User: I want to learn what makes a 75-residue minibinder better against one target, phosphoglycerate mutase from Candidatus Woesebacteria. Here are the sequences.
Target: MIFYLFRHGDTYCSKYGYPYGKQIESAEIIHDGVSQAKEIAAKLDKEEVGVIYSSPIKRCVQTVEIIKKEVPAIEVVFSQRLEEEKVSRGLENLKDLTQRIKAFLDEIKTVESEKVGVCSHGWPLAVIIAILKKRNILKFDLSNYPKCGELVLIDTE
Starting binder: MSFVEKIEENLEKVKKKMTKLLEKRKGDKRAKELKKKFDKSLDKIKEKSDDEEAVEDIAYDFYDLVIEAHDLVER

Co-folded model of the target and the binder:
């Protein structure tokens, strides 16, 4: 299985380096984020990716809706397991985040698709990358997660 | 390097990065508390270096603090 990993398109906060605060669920992508989503759509279309699993958080929804408009053949499937970290809000710890990411990956390993897109957030994507590369997450700087607009390919075969 | 040494090396680097980030909130009580908690967590790892399970638990707790520190300031 080949994984095509990406964040939502840029928001004001991700572009300029601000915390979301109370807007963690409602923050919207900006014009740059729309362009990033279109560029990702072109790459996924060229690679013949047929399905995207996405966080249901608004900035991810907006990103994959743009991708779906550009490439209508792509199926979009939402998973709450791909939501942003809730550690900073005291609603989970890193072990809980890691466990829900492992559960997501175990679930999608049973699908017949050879190529899967994954739209999520910085911290979940850092955990996904570490797991897919068969590495201990505690030995790496998880804050070095993908930038908005970046597409990370991981072939697990 | 051993399992514990690799974790400790990474967390020292991450601590330096987060301490620098928290300078944007100089004087903030929560930022000061997080800096102290980073140091305490690394001291505990050194004390329990022969117990890999304890080191892992402390390292997970350390990363919870890292995620909190990052959210407090910005990326």
């Amino acid at each position: 299985m080949i994984f095509y990993l990406f964040r939502h398109g840029d928001t004001y906060c991700s572009k300029y380096g601000y915390p979301y605060g109370k807007q963690i669920e409602s923050a919207e992508i900006i014009h740059d984020g729309v362009s990033q989503a279109k560029e990702i759509a072109a790459k996924l279309d060229k690679e013949e990716v047929g399905v995207i699993y996405s966080s249901p958080i608004k900035r991810c929804v907006q990103t994959v809706e743009i991708i779906k408009k550009e490439v209508p053949a792509i199926e979009v499937v939402f998973s709450q397991r791909l939501e942003e970290e809730k550690v900073s809000r005291g609603l989970e710890n890193l072990k809980d985040l890691t466990q829900r990411i492992k559960a997501f990956l175990d679930e999608i390993k049973t699908v017949e698709s050879e190529k899967v897109g994954v739209c999520s957030h910085g911290w979940p994507l850092a955990v996904i990358i570490a797991i897919l590369k068969k590495r201990n997450i505690l030995k790496f700087d998880l804050s070095n997660y993908p930038k908005c607009g970046e597409l990370v390919l991981i072939d697990t075969e | 390097m051993s399992f514990v040494e690799k974790i400790e090396e990474n967390l020292e680097k991450v601590k330096k990065k987060m301490t620098k980030l928290l300078e944007k909130r100089k004087g903030d009580k929560r930022a000061k508390e997080l800096k102290k908690k980073f140091d305490k967590s690394l001291d505990k790892i050194k004390e329990k270096s022969d117990d890999e399970e304890a080191v892992e638990d402390i390292a997970y707790d350390f990363y919870d603090l890292v995620i909190e520190a990052h959210d407090l300031v910005e990326r």
Where does the binder sit, and how solid is the evidence?

Advisor: Everything here, structures and binding effects alike, is computed; nothing was measured. In the model, binder helices 1 and 3 and the C-terminal loop lie on the target, while helix 2 faces away. The site has a greasy patch (target L94, W123, L138, F140, L142), basic residues K95 and K139, acidic residues E85 and D141, and a loop at G17 to Y20. Binder helix 1 runs along target L138 to S143. Helix 3 crosses the greasy patch, and its end approaches the G17 loop.

User: Step one is K37E, on helix 2. Does this variant represent an improvement in binding to the target?

Advisor: Yes, a predicted improvement, so K37E joins the template. The contacts don't explain it: neither K37 nor E37 steadily touches the target. The only change listed is that binder K6, on helix 1, now lies near target K139, a pairing of like charges that should not help.

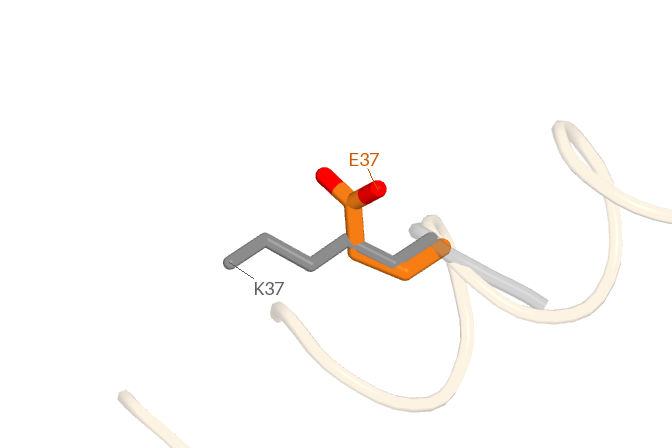
Close-up of K37E, old side chain gray and new one orange, with no target residue close enough to be drawn. Here and below, any dashes link polar atoms that lie close in one sampled model; the text goes by what most predictions agree on, which may be fewer bonds.

User: Next, N10Q, D57E, L72V and E74A together. Statement: these mutations would impair recognition of the target. True?

Advisor: True, recognition is predicted to be impaired, and by a lot; the template stays as it was. On helix 1, the N10 side chain hydrogen-bonds to the backbone of target L138, F140 and D141, whereas Q10 only rests against K139. On helix 3, E57 keeps D57's salt bridge with target K95, and V72 loses a faint touch on P19. In the loop, A74 gives up most of E74's contact with G17. The longer Q10 side chain may fit those backbone groups poorly, but the four changes can't be separated.

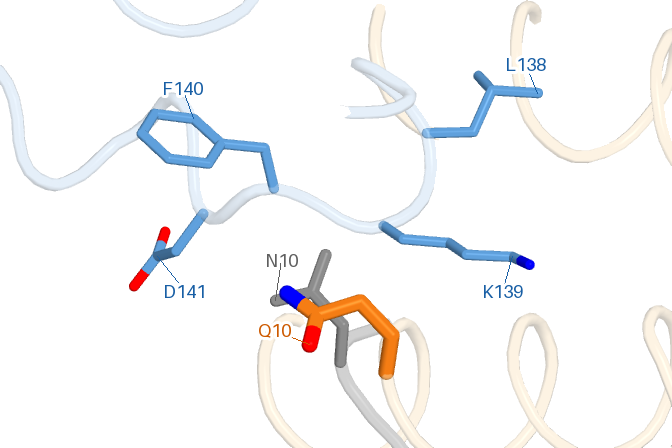
Close-up of N10Q with target L138, K139, F140 and D141.

User: Now a single mutation in the middle of helix 3, I67Y. Is binding to the target worse or better with it?

Advisor: Worse, by a large predicted margin, so I67 stays. I67 nestles against target E85, V87 and W123. Y67 keeps all three and adds S88, L94 and L97, so more contact does not mean better binding here. Meanwhile V14 loses D141, and Y63 loses L138 and its hydrogen bond to the L142 backbone. A likely reading is that the ring is too bulky for this spot and costs its neighbors their fit.

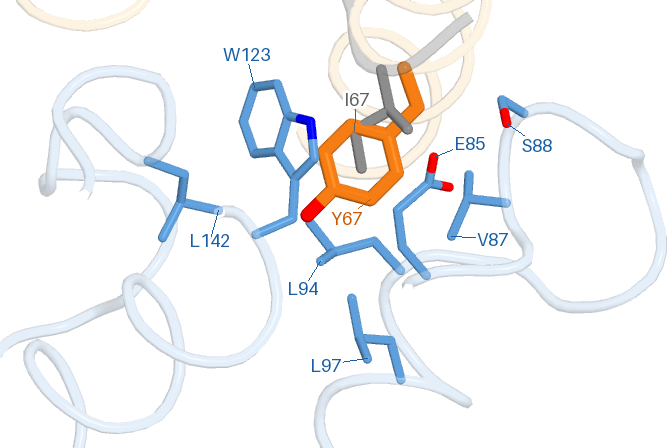
Close-up of I67Y with target E85, V87, S88, L94, L97, W123 and L142.

User: I need a binder at least as good as the template. Does the variant with K6F, N10Q, D64P and I67L clear that bar?

Advisor: No, it is predicted to fall far short, and the template is kept. The model finds no reliable pose, so the new side chains have no contacts to read. At stake were N10's backbone hydrogen bonds, I67's greasy contacts, and D64, which hydrogen-bonds to the backbone of target L94 from helix 3. Proline disrupts helices, so D64P is a plausible culprit, though nothing here isolates it.

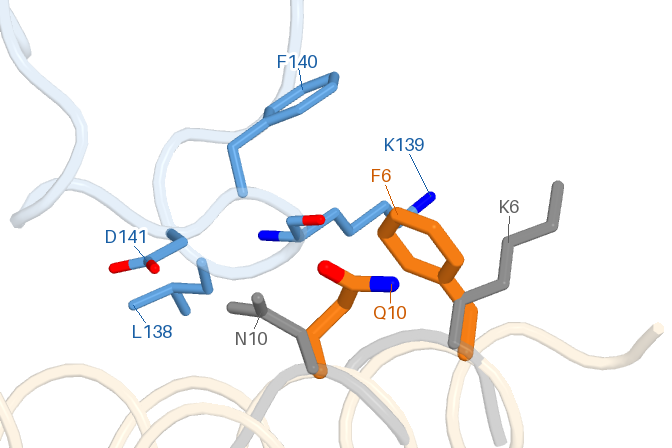
Close-up of N10Q and K6F, the variant laid onto the earlier design's pose, with target L138, K139, F140 and D141.

User: What about I7R on helix 1 with E56D, D57I and I67G on helix 3? Could they boost the avidity of the binder for the target?

Advisor: No, they likely reduce binding, and the predicted drop is large. The template stands. Again no pose is trustworthy. In the template, I7 and E56 lean on target L138, D57 pairs with K95, and I67 fills the space by E85, V87 and W123. The set puts a charge where I7 was greasy, removes a charge facing K95 and strips the side chain from 67. Any of these could hurt, and their shares are unknown.

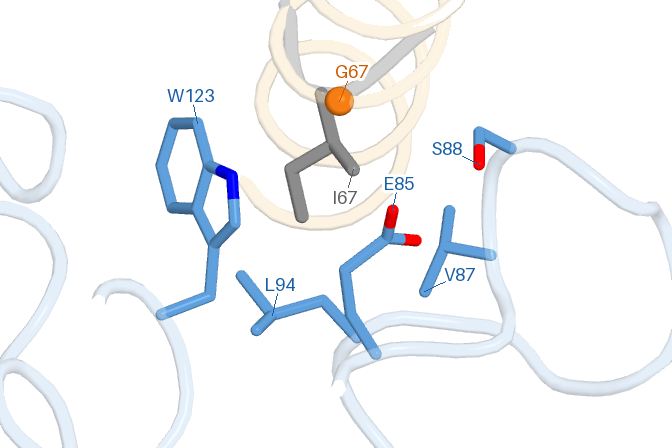
Close-up of I67G, the variant laid onto the earlier design's pose, with target E85, V87, S88, L94 and W123.

User: We are trying to decide which designs to keep, so should the variant with K6E (helix 1) and R75N (the last residue) bind the target worse than the template?

Advisor: No, it is predicted to bind better, and both mutations enter the template. K6 sat near target K139 with the same charge; E6 forms a salt bridge with it. R75 had a salt bridge with target E85 and a backbone-to-backbone hydrogen bond with Y18. N75 gives up the salt bridge, but its side chain hydrogen-bonds to the Y18 backbone and it still rests on Y20. Turning repulsion into attraction at K139 probably helps, though the pair was tested only together.

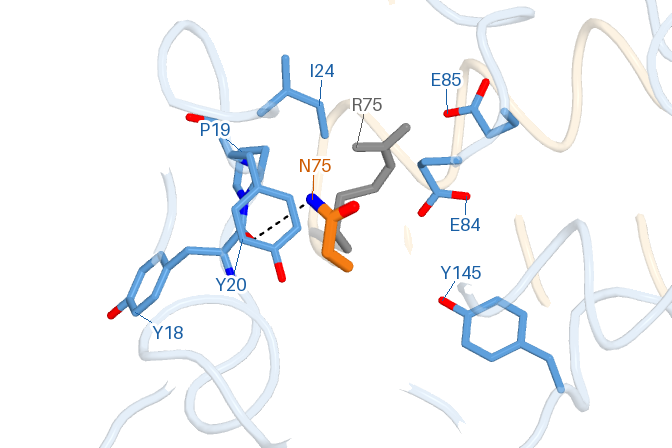
Close-up of R75N with target Y18, P19, Y20, I24, E84, E85 and Y145.

User: On that template, take F3Y, D57E, E74F and N75R. Does this variant represent an improvement in binding to the target?

Advisor: No, a predicted regression, so none is carried forward. Several contacts look good: Y3 adds a hydrogen bond to target N136, E57 keeps the salt bridge with K95, and F74 lies against G17, Y18 and P19. The visible loss is at 75, where N75's hydrogen bond to the Y18 backbone and its contact with Y20 give way to R75 grazing G17 and Y145. That loss may outweigh the gains, but the set doesn't prove it.

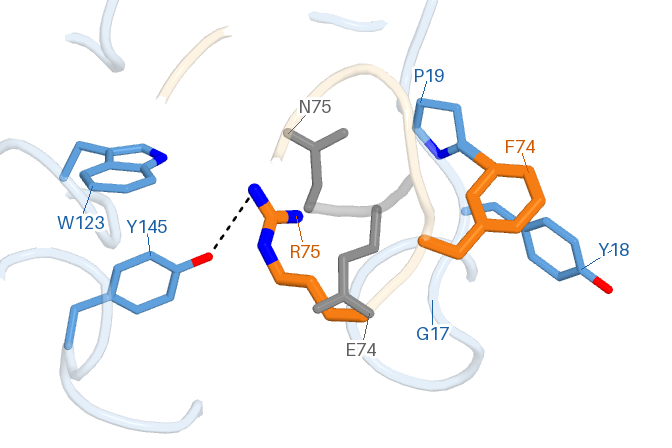
Close-up of N75R and E74F, the old binder laid onto the new pose, with target G17, Y18, P19, W123 and Y145.

User: Statement: K17E (helix 1), F38M (helix 2), Y63F and D71A (both helix 3) would together impair recognition of the target. True?

Advisor: Not true; recognition is predicted to improve, and all four join the template. K17 loses its salt bridge with target D141, and E17 sits near that acid with the same charge, but K13 now pairs with D141. Position 38 touches nothing before or after. F63 gives up Y63's hydrogen bonds to the F140 and L142 backbone and settles among L94, W123, L138 and F140. A71 loses a hydrogen bond to S88 but no longer sets an acid beside E85. A greasy ring suits a greasy patch, which may be part of the gain; the credit can't be divided.

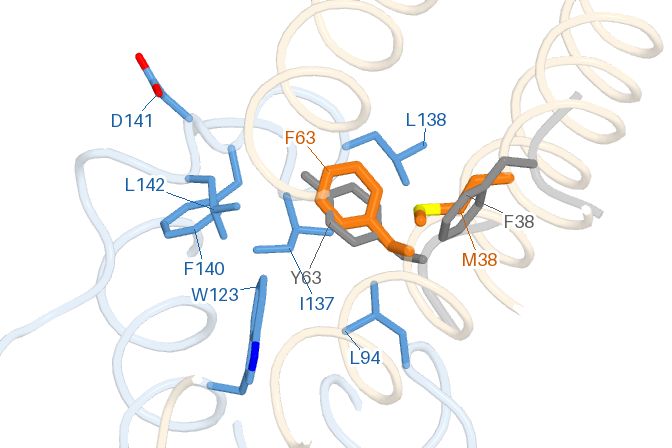
Close-up of Y63F and F38M with target L94, W123, I137, L138, F140, D141 and L142.

User: Is binding to the target worse or better with E74D, in the C-terminal loop?

Advisor: Neither; it is predicted to be unchanged, so the template keeps E74. E74 rests against target Y145, while the shorter D74 only brushes R7, S14 and Y145. The charge is the same and the contact was small to begin with, which probably explains the tolerance.

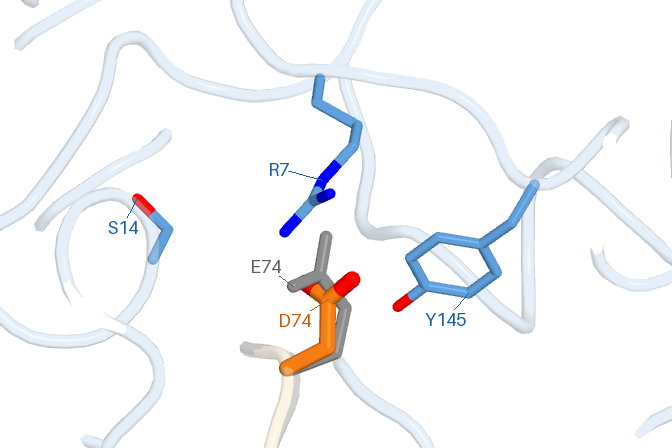
Close-up of E74D with target R7, S14 and Y145.

User: I need a binder at least as good as the template. Does the variant with E6H, E68K, A71L and L72I clear that bar?

Advisor: No, it falls far short in the predictions, and the template is unchanged. H6 loses the salt bridge with target K139 and hardly meets it. K68 still lies on S88, L71 now presses on E85, and I72 loses L72's light touches on the G17 loop. Elsewhere F63 loses W123 and R25 loses Y18. Losing the acid opposite K139 is a likely cost, but it isn't isolated.

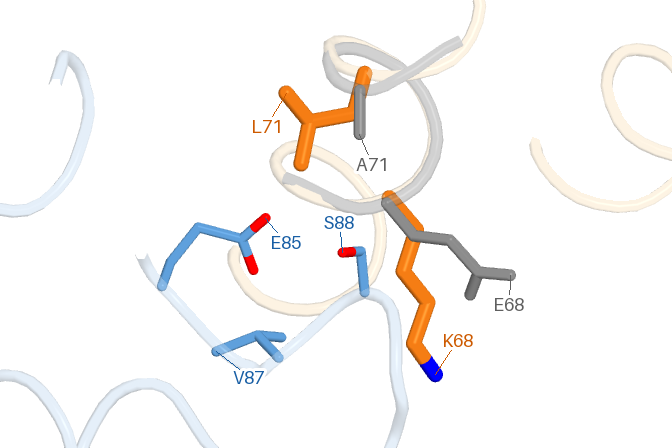
Close-up of A71L and E68K with target E85, V87 and S88.

User: Could D64G and V73L, both on helix 3, boost the avidity of the binder for the target?

Advisor: No, they likely reduce binding, with a large predicted loss, so D64 and V73 stay. D64 hydrogen-bonds to the backbone of target L94 and lies against V87 and N93; G64 merely grazes V87. Position 73 only skims the G17 loop either way. Glycine has no side chain to make that hydrogen bond, so D64G is the likelier cause, though the two were tested together.

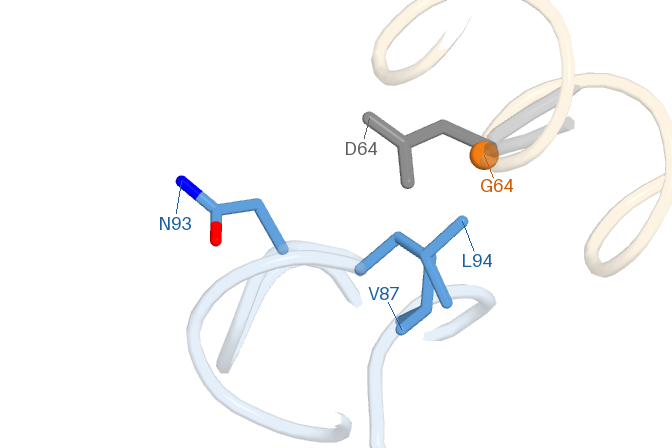
Close-up of D64G with target V87, N93 and L94.

User: To decide what to keep: should the variant with A59K and V66E on helix 3, plus E74Q and N75S in the loop, bind the target worse than the template?

Advisor: Yes, much worse by prediction, and the template holds. The model has no dependable pose for it. In the template, A59 sits on target L138 and V66 on W123. N75 bonds through its own backbone to R7 and Y20, and through its side chain to the Y18 backbone. Placing charges against L138 and W123 is a probable problem, but the loop changes may contribute.

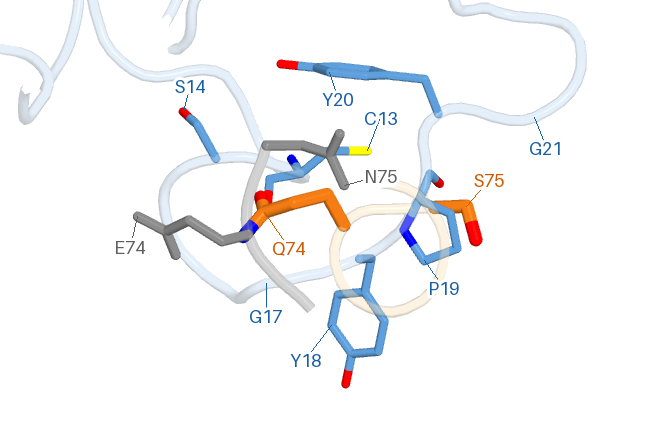
Close-up of N75S and E74Q, the variant laid onto the earlier design's pose, with target C13, S14, G17, Y18, P19, Y20 and G21.

User: Does the variant with K13A, E17W, E56M and V73S represent an improvement in binding to the target?

Advisor: No, a predicted regression; the template stays. W17 covers target F140 and L142, and M56 gains a firmer hold on L138, while S73 still only skims the G17 loop. Against that, A13 can't form K13's salt bridge with D141, and R25 and F63 lose contacts too. The missing charge pair is a reasonable suspect, not a proven one.

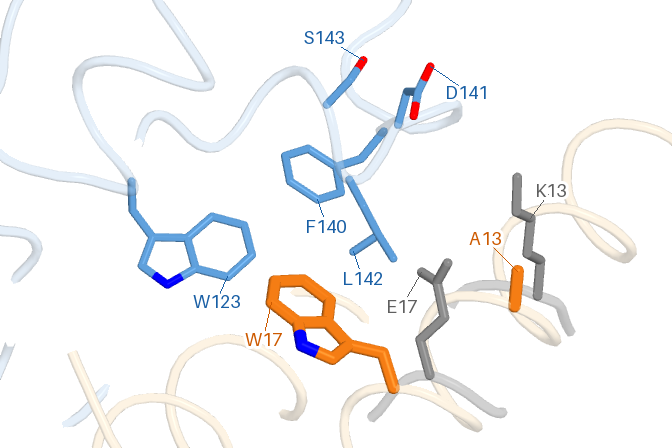
Close-up of E17W and K13A with target W123, F140, D141, L142 and S143.

User: Statement: L72R, near the end of helix 3, would impair recognition of the target. True?

Advisor: Not true; recognition is predicted to hold steady, and the template keeps L72. L72 lightly touches target G17, Y18 and P19, and R72 lightly touches G17 and P19. R25 loses Y18, with no predicted penalty. So little contact at 72 probably means little to lose.

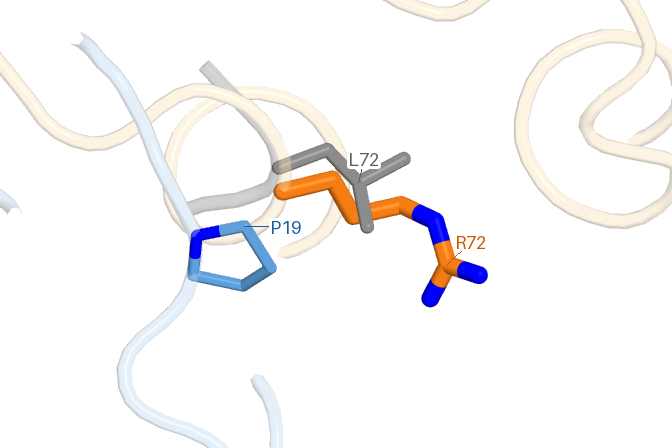
Close-up of L72R with target P19.

User: Is binding to the target worse or better with H70K, also on helix 3?

Advisor: Neither; the prediction is level, and H70 remains. H70 hydrogen-bonds to target W123 and lies against W123 and Y145. K70 loses the hydrogen bond but still covers both rings, probably with the long carbon part of its side chain, which may be why little changes.

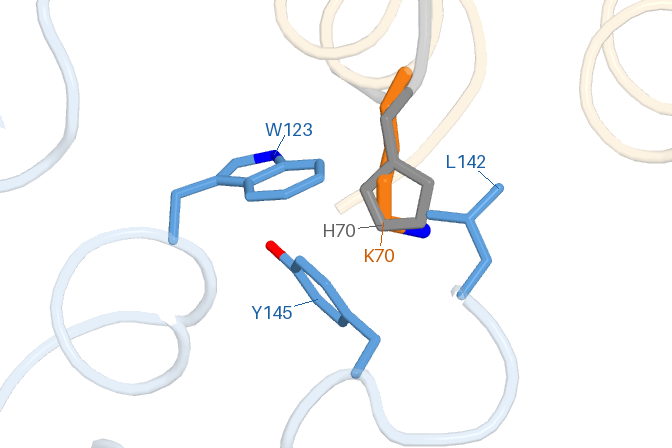
Close-up of H70K with target W123, L142 and Y145.

User: I need a binder at least as good as the template. Does the variant with L11K (helix 1) and Y60M (helix 3) clear that bar?

Advisor: No, it is predicted to fall far short, so neither is adopted. K11 gains a hydrogen bond to the backbone of target L138. M60 still meets L94, K95 and L138 but loses I137, D57 loses its salt bridge with K95, and I67 loses L94. Methionine lacks tyrosine's broad ring, which may matter here, but L11K came along with it.

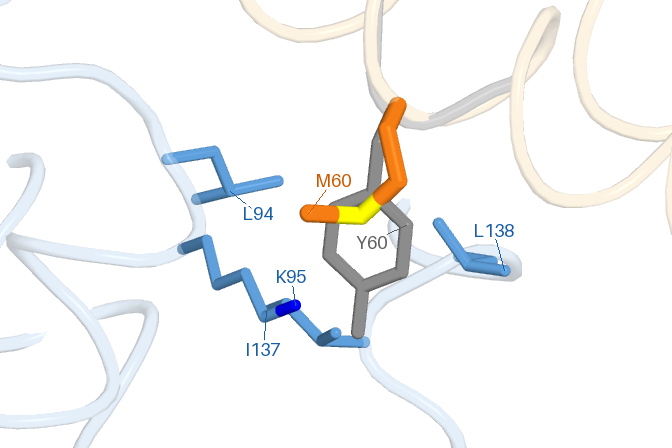
Close-up of Y60M with target L94, K95, I137 and L138.

User: So which design is best overall, and what does this target want from a binder?

Advisor: The best is the template formed when K17E, F38M, Y63F and D71A joined K37E, K6E and R75N. It is predicted to bind far better than the start.
Final binder: MSFVEEIEENLEKVKKEMTKLLEKRKGDKRAKELKKEMDKSLDKIKEKSDDEEAVEDIAYDFFDLVIEAHALVEN

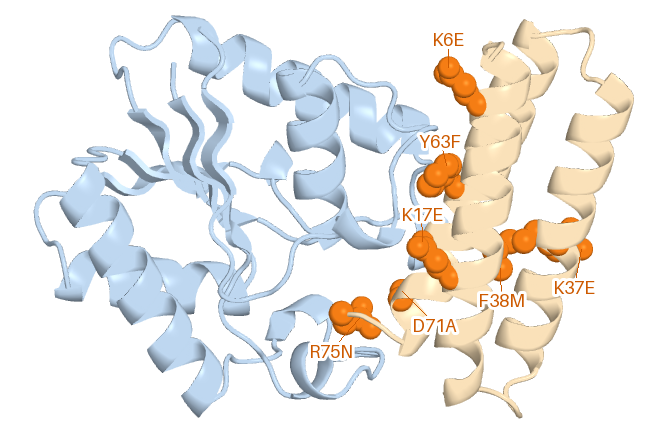
The whole final complex, target pale blue and binder pale orange, with the side chains that differ from the start as orange spheres.

User: And the lessons, position by position?

Advisor: The predictions favor a greasy center on helix 3. Keep isoleucine at 67: tyrosine alone is much worse, and leucine and glycine appear only in losing sets. Keep an aromatic at 63, where tyrosine and phenylalanine both serve, and probably tyrosine at 60. Small A59 and greasy V66 suit target L138 and W123; charges there came with a losing set.

Around that center, match charge and polarity. Favor an acid at 6 facing target K139, D57 facing K95 and K13 facing D141. D57E keeps its salt bridge, but was seen only in losing sets. N10 and D64 reach target backbone, and every set that replaced either one lost. N75 suits the G17 loop better than arginine or serine, as far as grouped changes can show.

The rim is more forgiving: E74D, L72R and H70K each leave the prediction level. Avoid oversized side chains at 67, proline or glycine at 64, and like charges facing each other without a compensating partner. Don't judge by contact alone, either: I67Y gained contacts and lost, while K37E touched nothing and gained.